# Mutating a minibinder against a NifU N-terminal domain protein

The starting design was a 69-residue minibinder, modelled with one strand paired against a target strand and a helix lying alongside. Its target was the NIF system FeS cluster assembly NifU N-terminal domain-containing protein from Nevskiaceae.

Target: MSAPNAYGYPGPIWARFSAPTHVGDLDRPQGRLLLVEVGSPSAKSLLRLQLDLVDGGVAAARFKAYGCPTTIAVGEWLAAWLEHNTVARWPDLHAMQIREALEIPDDRAHCALMGEDAVRALHQQVAA

Starting binder: MKKSLIEKLLEFLKSFLGLSSESKLFKKIKKKILENAEEVEEKLKNGEPVMIKVEDENGVPIFLAIEPQ

The two are predicted to dock like this:
């Protein structure tokens, strides 16, 4: 009954928001469990990421989110990106890459910055 | 069954959002979950993401993408 993308979001955002495949938790990690939260409920933009780090690679990543469809799409994109990129590549990820991949408009650019902040925080946990 | 899975989801949401049971936001979310309890419970059983739509104080939709653990 409801039309797809009734809110007029860019296709890459809508595809990930409407059918995410990385929502959830990691129950039994094989290696080192890393967890980060960025944003806040009061900002109406909260992203929580978990990943299973095995020998410098990500065996699985999952997220939970509270926010607009762009926030959710960033979580989904980033979880998938982490599963295909080793820790050595994490400093290369910048908000502009996320903005370009998801076609995030200027008024939602803070969602891409949240994604960058999440990876930076995860990288700091690995270095510690 | 319905109560157990949904109770776990509600407990997670309080922790995730930092809300008390008396919070207006939590009550809105709980109402949405209970109104759609069969669908929510089926998704939880199947390991599928649960998507919950609520509105802020200005009527702007905000979404939760979650699964209980």
């Amino acid at each position: 009954m409801s039309a797809p993308n009734a809110y007029g979001y860019p296709g890459p955002i809508w595809a990930r928001f409407s059918a995410p495949t990385h929502v959830g938790d990691l129950d039994r990690p094989q290696g080192r469990l890393l967890l980060v939260e960025v944003g806040s409920p009061s900002a109406k933009s909260l992203l929580r990421l978990q990943l299973d780090l095995v020998d410098g690679g990500v065996a699985a990543a999952r997220f939970k989110a509270y926010g607009c469809p762009t926030t959710i799409a960033v979580g989904e994109w980033l979880a998938a990106w982490l599963e295909h990129n080793t820790v050595a590549r994490w400093p290369d990820l910048h908000a502009m890459q996320i903005r370009e991949a998801l076609e995030i408009p200027d008024d939602r650019a803070h969602c891409a910055l949240m994604g960058e902040d999440a990876v930076r925080a995860l990288h700091q946990q690995v270095a510690a | 069954m319905k109560k157990s899975l949904i109770e776990k989801l509600l407990e997670f949401l309080k922790s995730f959002l930092g809300l008390s049971s008396e919070s207006k936001l939590f009550k809105k979310i709980k109402k949405k979950i209970l109104e759609n309890a069969e669908e929510v419970e089926e998704k939880l059983k199947n390991g599928e993401p649960v998507m919950i739509k609520v509105e802020d104080e200005n009527g702007v939709p905000i979404f939760l993408a979650i699964e209980p653990q």

On the binder's second strand, Phe63 and Ala65 made backbone hydrogen bonds with target Gly67 and Ala65, respectively. From the first helix, Phe12, Phe16 and Leu17 covered the surface around target Leu46, Lys64 and Tyr66, while binder Asp56 and Glu57 formed salt bridges with target Lys44. All structures and binding effects here were computed, not measured. Residues belong to the binder unless marked as the target's.

## Pro49Ala, Phe63Leu and Ala65Gly

Against the target, the Pro49Ala, Phe63Leu, Ala65Gly mutant was predicted to perform worse than the start. Pro49 and Ala65 had rested on target Val23, and Phe63 on target Phe17, Pro69 and Ile72. The mutant could not be placed reliably, perhaps because smaller side chains left this hydrophobic surface underfilled.

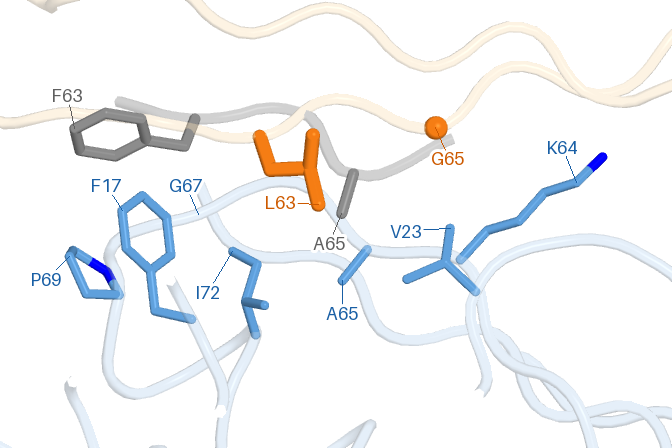
Phe63Leu and Ala65Gly near target Phe17, Val23 and Ile72, with old side chains gray, new ones orange and target residues blue. In every panel, a dashed line is a polar contact in that particular model; the text follows the consensus of the predictions, so the two can differ.

## Phe12Tyr, Ala65Glu and Ile66Leu

In silico, Phe12Tyr, Ala65Glu and Ile66Leu lowered predicted affinity, so the starting design stayed. No dependable pose emerged. Ala65 had sat against target Val23 and Ile72, probably a poor place for a carboxylate, though the other mutations may have contributed.

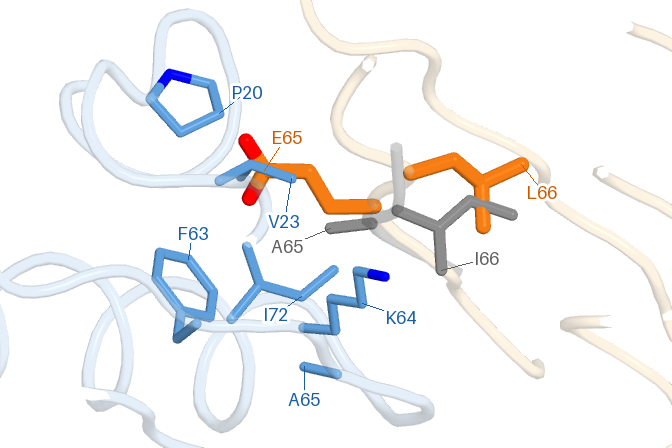
Ala65Glu and Ile66Leu laid onto the earlier pose, near target Val23, Lys64 and Ile72.

## Glu11Asp, Ser15Glu and Gln69Asn

With Glu11Asp, Ser15Glu and Gln69Asn, predicted binding improved, and all three were kept. Where Ser15 had lacked a steady partner, Glu15 formed a salt bridge with target Arg48, a plausible source of the gain. Position 11 stayed off the interface, and Asn69 only grazed target Asp25, which Gln69 had leaned on.

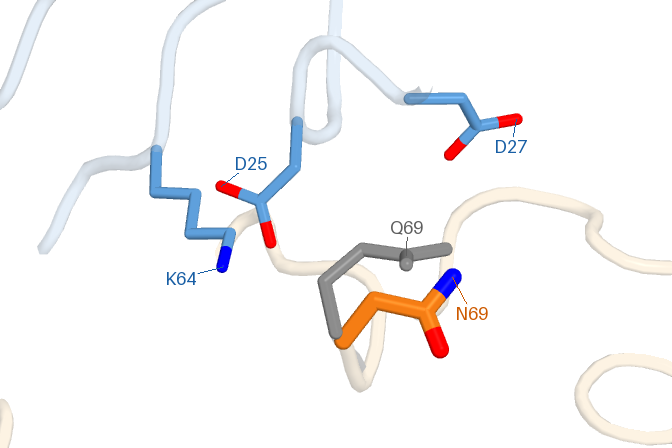
Gln69Asn beside target Asp25, Asp27 and Lys64.

## Met51Thr and Phe63Tyr

When Met51Thr and Phe63Tyr were applied, modelled binding weakened sharply, leaving no trustworthy pose. Both original residues had covered target Phe17 and Ile72. A short, polar threonine may have replaced methionine poorly there, although it was not tested alone.

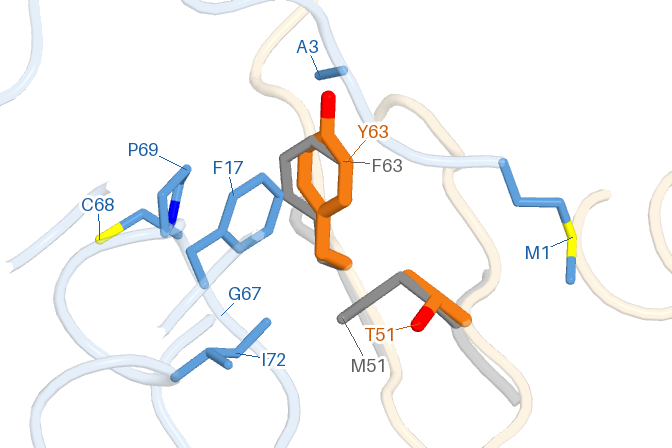
Met51Thr and Phe63Tyr laid onto the earlier pose, near target Phe17, Pro69 and Ile72.

## Ile29Phe, Ala65Val and Glu67Gln

Next came Ile29Phe, Ala65Val and Glu67Gln, which helped predicted binding and were carried forward. From the second helix, Phe29 reached target Tyr66, which isoleucine had not steadily touched. Val65 kept alanine's contacts with more hydrophobic bulk, and Gln67 traded a hydrogen bond to target Lys64 for contact with target Val23. Fuller packing was a likely explanation.

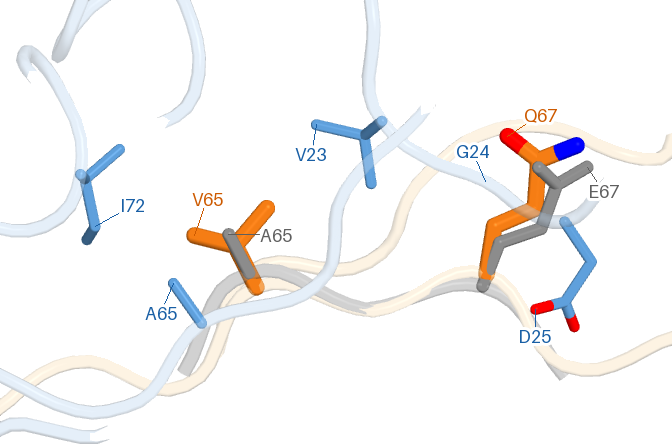
Ala65Val and Glu67Gln with target Val23, Gly24 and Ile72.

## Ile66Tyr

The binder carrying Ile66Tyr far outperformed the best design so far in predicted binding, and replaced it. This second-strand position touched target Lys64 before and after, but a ring probably offered the lysine's aliphatic stem a broader surface. Val65 also gained contact with that lysine and Phe16 with target Glu37, although Glu15 now lay near Glu37's like charge.

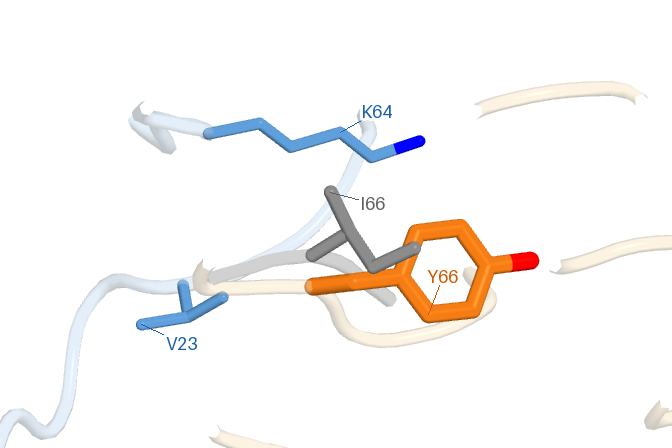
Ile66Tyr beside target Val23 and Lys64.

## Asp56Tyr, Val65Met and Gln67Met

Against the target, the Asp56Tyr, Val65Met, Gln67Met form was predicted to perform far worse, and its placement was uncertain. Tyrosine removed a charge that had paired with target Lys44, and Gln67 had hydrogen-bonded to the backbone of target Val23. Methionine may also have been too long for valine's niche.

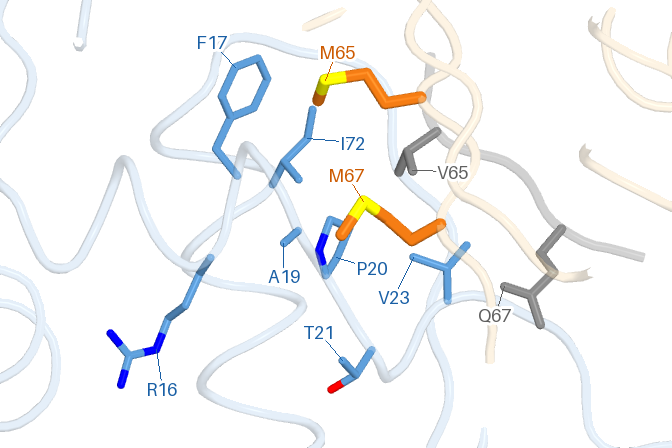
Val65Met and Gln67Met laid onto the earlier pose, near target Pro20, Val23 and Ile72.

## Leu13Ile and Pro68Lys

In silico, Leu13Ile and Pro68Lys raised expected affinity, and both were retained. Neither position 13 in the first helix nor position 68 in the tail held a steady target contact before or after, so the contacts did not explain the gain.

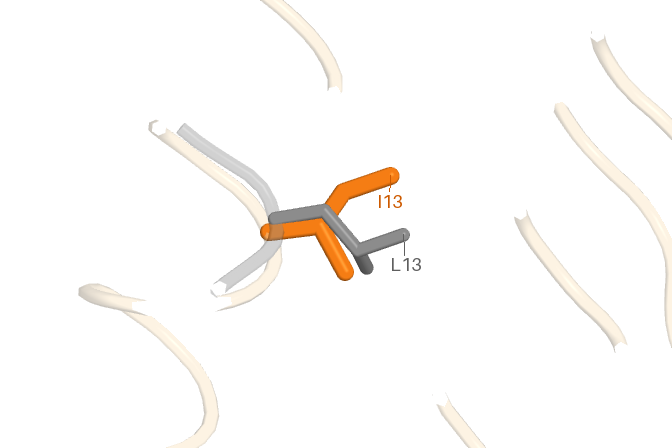
Leu13Ile, with no target residue close enough to draw.

## Glu15Ser, Phe63Leu and Tyr66Gln

With Glu15Ser, Phe63Leu and Tyr66Gln, computed binding deteriorated greatly. Ser15 lost the salt bridge to target Arg48, Leu63 no longer reached target Pro69, and Gln66 only brushed target Lys64. The binder shifted, and Glu57's salt bridge and Gln67's hydrogen bond also went, so the damage was probably cumulative.

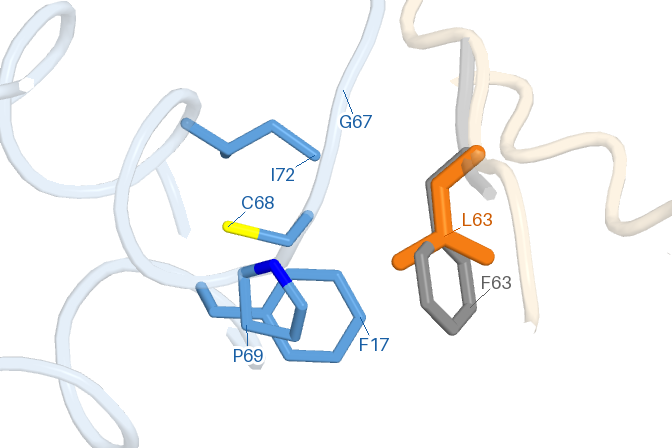
Phe63Leu among target Phe17, Pro69 and Ile72.

## Glu57Thr

When Glu57Thr was applied, predicted binding stayed about the same, and the mutation was not adopted. This loop position and neighbouring Asp56 both lost their salt bridges to target Lys44. Meanwhile Glu55 met that lysine, and Pro49 and Met51 reached target Pro20, which may have compensated.

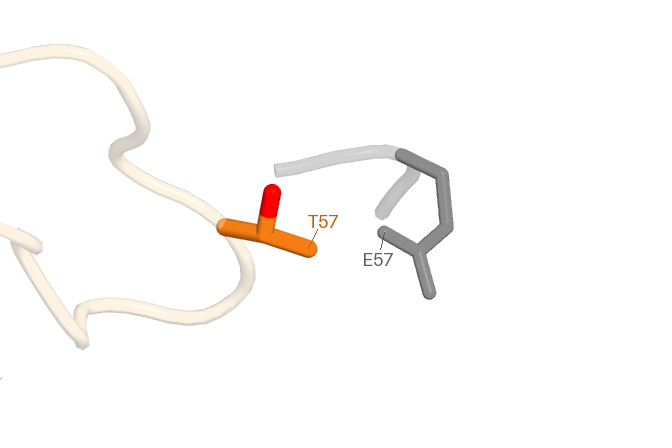
Glu57Thr with the old binder laid onto the new pose and no target residue close enough to draw.

## Asp56Gln, Glu57Lys and Asn69Tyr

Next came Asp56Gln, Glu57Lys and Asn69Tyr, which hurt predicted binding. Gln56 still touched target Lys44, but both salt bridges vanished, and Lys57 may have been repelled. At the binder's C-terminus, Tyr69 merely skimmed the target loop where Asn69 had by then been hydrogen-bonding to target Asp27.

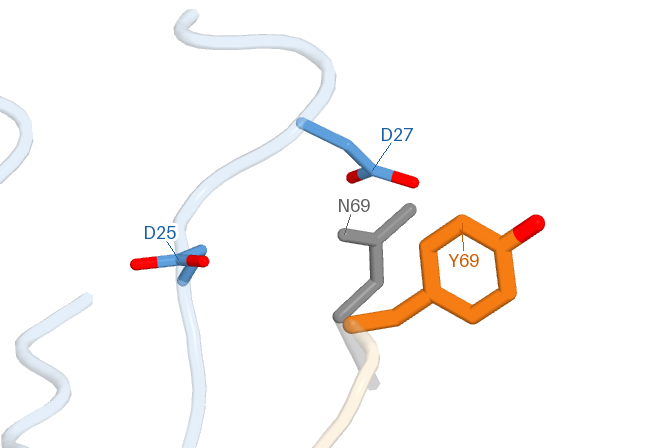
Asn69Tyr beside target Asp25 and Asp27.

## Asp56Pro and Tyr66Phe

The binder carrying Asp56Pro and Tyr66Phe underperformed the best design so far in modelled binding. Phe66 preserved the contact with target Lys64, but both salt bridges to target Lys44 disappeared and Val65 left target Ile72. Proline may have distorted the first strand, though a role for tyrosine's hydroxyl could not be excluded.

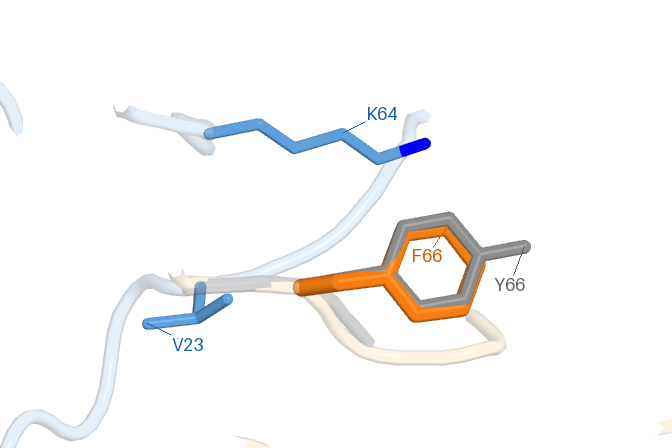
Tyr66Phe beside target Val23 and Lys64.

## Phe16Met and Phe63Leu

Against the target, the Phe16Met, Phe63Leu mutant was predicted to perform worse. Phe16 had spanned target Glu37, Leu46, Arg48, Lys64 and Ala65, whereas methionine only grazed target Pro41. Leu63 again missed target Pro69. The pose moved and Phe12, Glu15 and Leu17 lost contacts, suggesting that the rings had helped seat the binder.

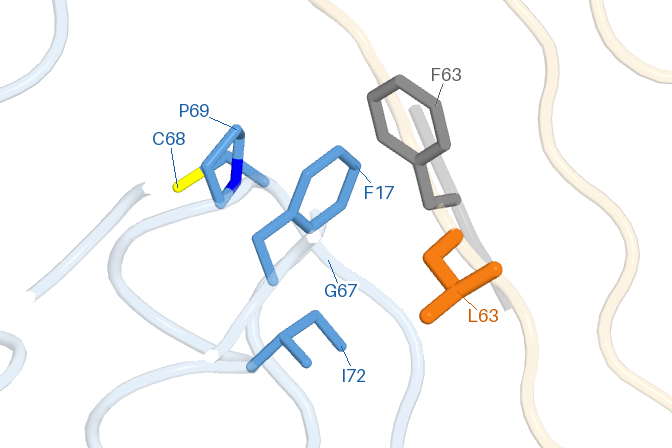
Phe63Leu with target Phe17, Gly67, Pro69 and Ile72.

## Phe63Tyr and Gln67Lys

In silico, Phe63Tyr and Gln67Lys left expected affinity about unchanged, and neither was kept. Tyr63 reproduced phenylalanine's contacts, while Lys67 lost the hydrogen bond to target Val23 but still lay against it. This apparent tolerance of tyrosine pointed to Met51Thr as the likelier problem earlier, albeit in a different background.

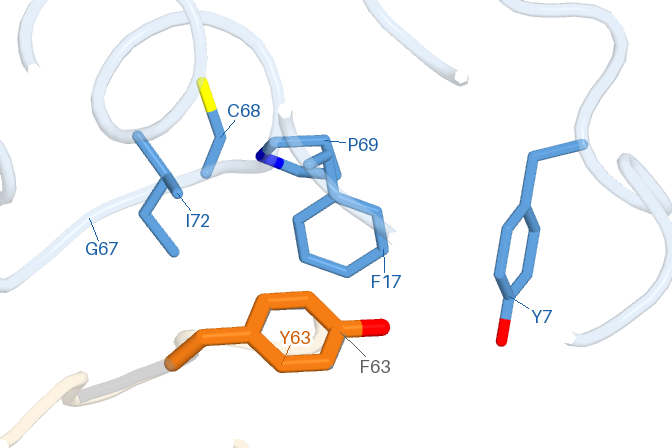
Phe63Tyr among target Tyr7, Phe17, Pro69 and Ile72.

## Phe16Tyr and Leu17His

With Phe16Tyr and Leu17His, computed binding fell steeply. Tyr16 kept target Glu37 and Arg48 but lost target Leu46, Lys64 and Ala65. His17 stayed on target Tyr66 while exchanging target Pro41 for Leu46, and Glu15's salt bridge broke. This helix face seemed ill suited to polar groups, which are costly to bury.

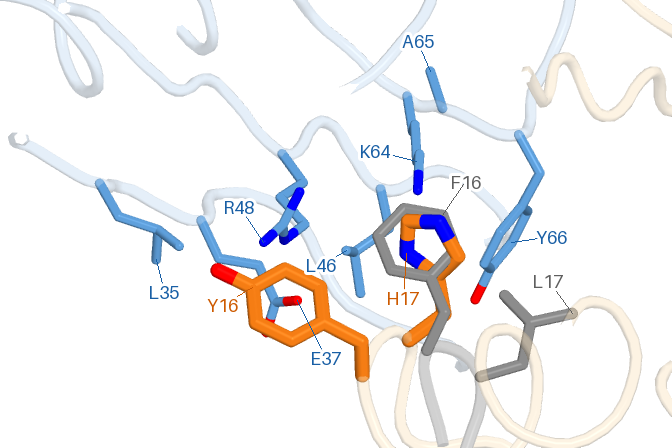
Phe16Tyr and Leu17His near target Glu37, Leu46, Arg48 and Tyr66.

## Phe12Leu, Leu17Ala and Asp56Pro

When Phe12Leu, Leu17Ala and Asp56Pro were applied, predicted binding weakened greatly, with no reliable pose. The smaller helix residues presumably gave up packing against target Lys64, Pro41 and Tyr66, while proline removed a charge partner for target Lys44.

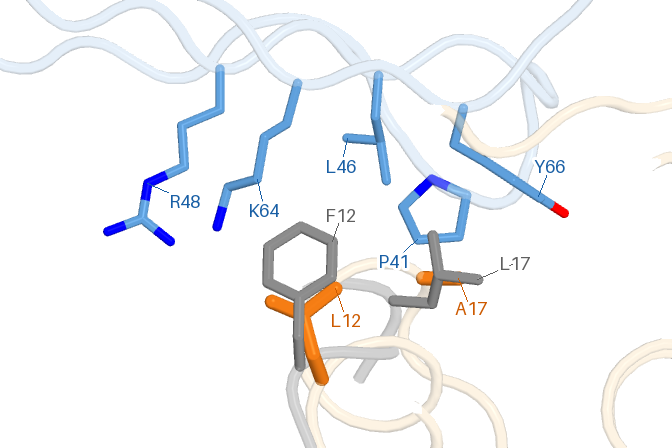
Leu17Ala and Phe12Leu near target Pro41, Lys64 and Tyr66.

## Phe12Trp, Phe16Arg and Phe29Tyr

Next came Phe12Trp, Phe16Arg and Phe29Tyr, which badly hurt predicted binding and left the pose unresolved. Phe12 had lain on target Lys64, and Phe29 on target Tyr66. Arg16 was the chief suspect, putting positive charge where a ring had met target Leu46, Arg48 and Lys64.

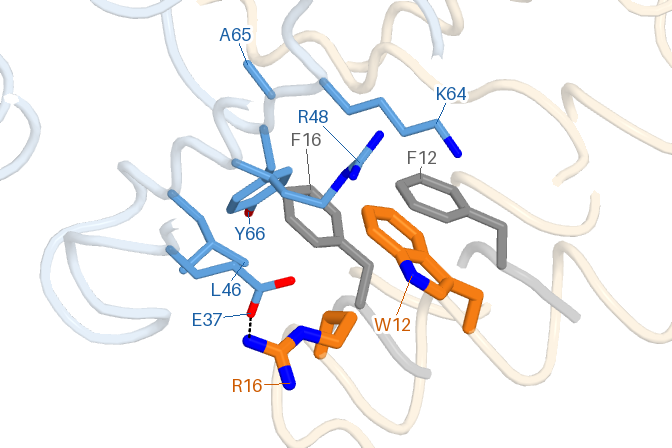
Phe16Arg and Phe12Trp near target Leu46, Arg48 and Lys64.

## Phe29Ile, Phe63Ile and Tyr66Glu

The binder carrying Phe29Ile, Phe63Ile and Tyr66Glu fell far below the best design so far in computed binding. It had no convincing placement, probably reflecting the combined loss of rings that had rested on target Tyr66, Phe17 and Lys64, respectively.

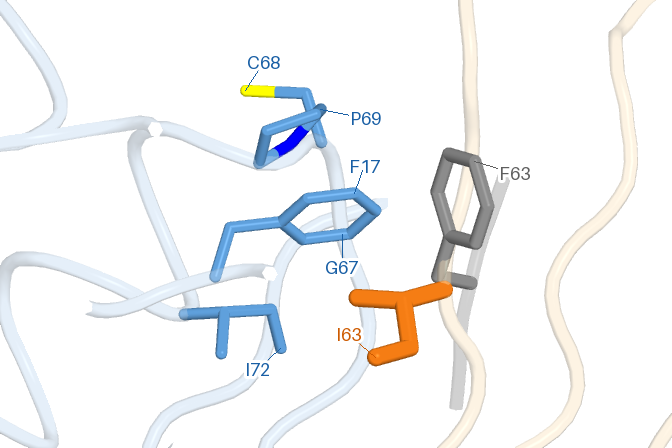
Phe63Ile among target Phe17, Pro69 and Ile72.

## The best design and what the target wants

The best design overall was the one made by Leu13Ile and Pro68Lys, predicted to bind far better than the start. It also carried Glu11Asp, Ser15Glu, Ile29Phe, Ala65Val, Ile66Tyr, Glu67Gln and Gln69Asn, and its interface was modelled with confidence.

Final binder: MKKSLIEKLLDFIKEFLGLSSESKLFKKFKKKILENAEEVEEKLKNGEPVMIKVEDENGVPIFLVYQKN

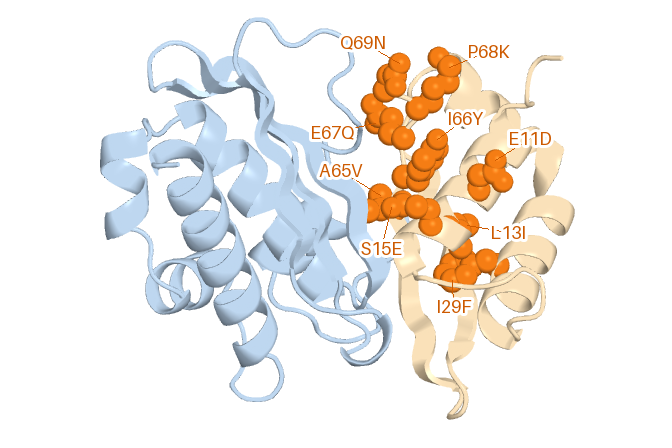
The whole final complex, with the target pale blue, the binder pale orange and side chains that differ from the start as orange spheres.

The predictions favored a binder strand paired with the backbone of target Ala65 and Gly67. It did best with phenylalanine or tyrosine at 63 and nearby Met51 over target Phe17, compact valine at 65, and tyrosine at 66 against target Lys64, the only gain traced to a single mutation.

On the helices, they favored nonpolar Phe12, Phe16, Leu17 and Phe29 around target Leu46, Lys64 and Tyr66. At the rim they favored Glu15 facing target Arg48 and Asp56 near target Lys44, although Glu57 was replaceable and position 67 appeared tolerant.

The warnings came from combined mutations and were therefore less certain. The predictions disfavored polar or smaller residues at 16 and 17, threonine at 51, proline at 56, aliphatic residues at 63, glycine or long side chains at 65, and loss of the ring at 66.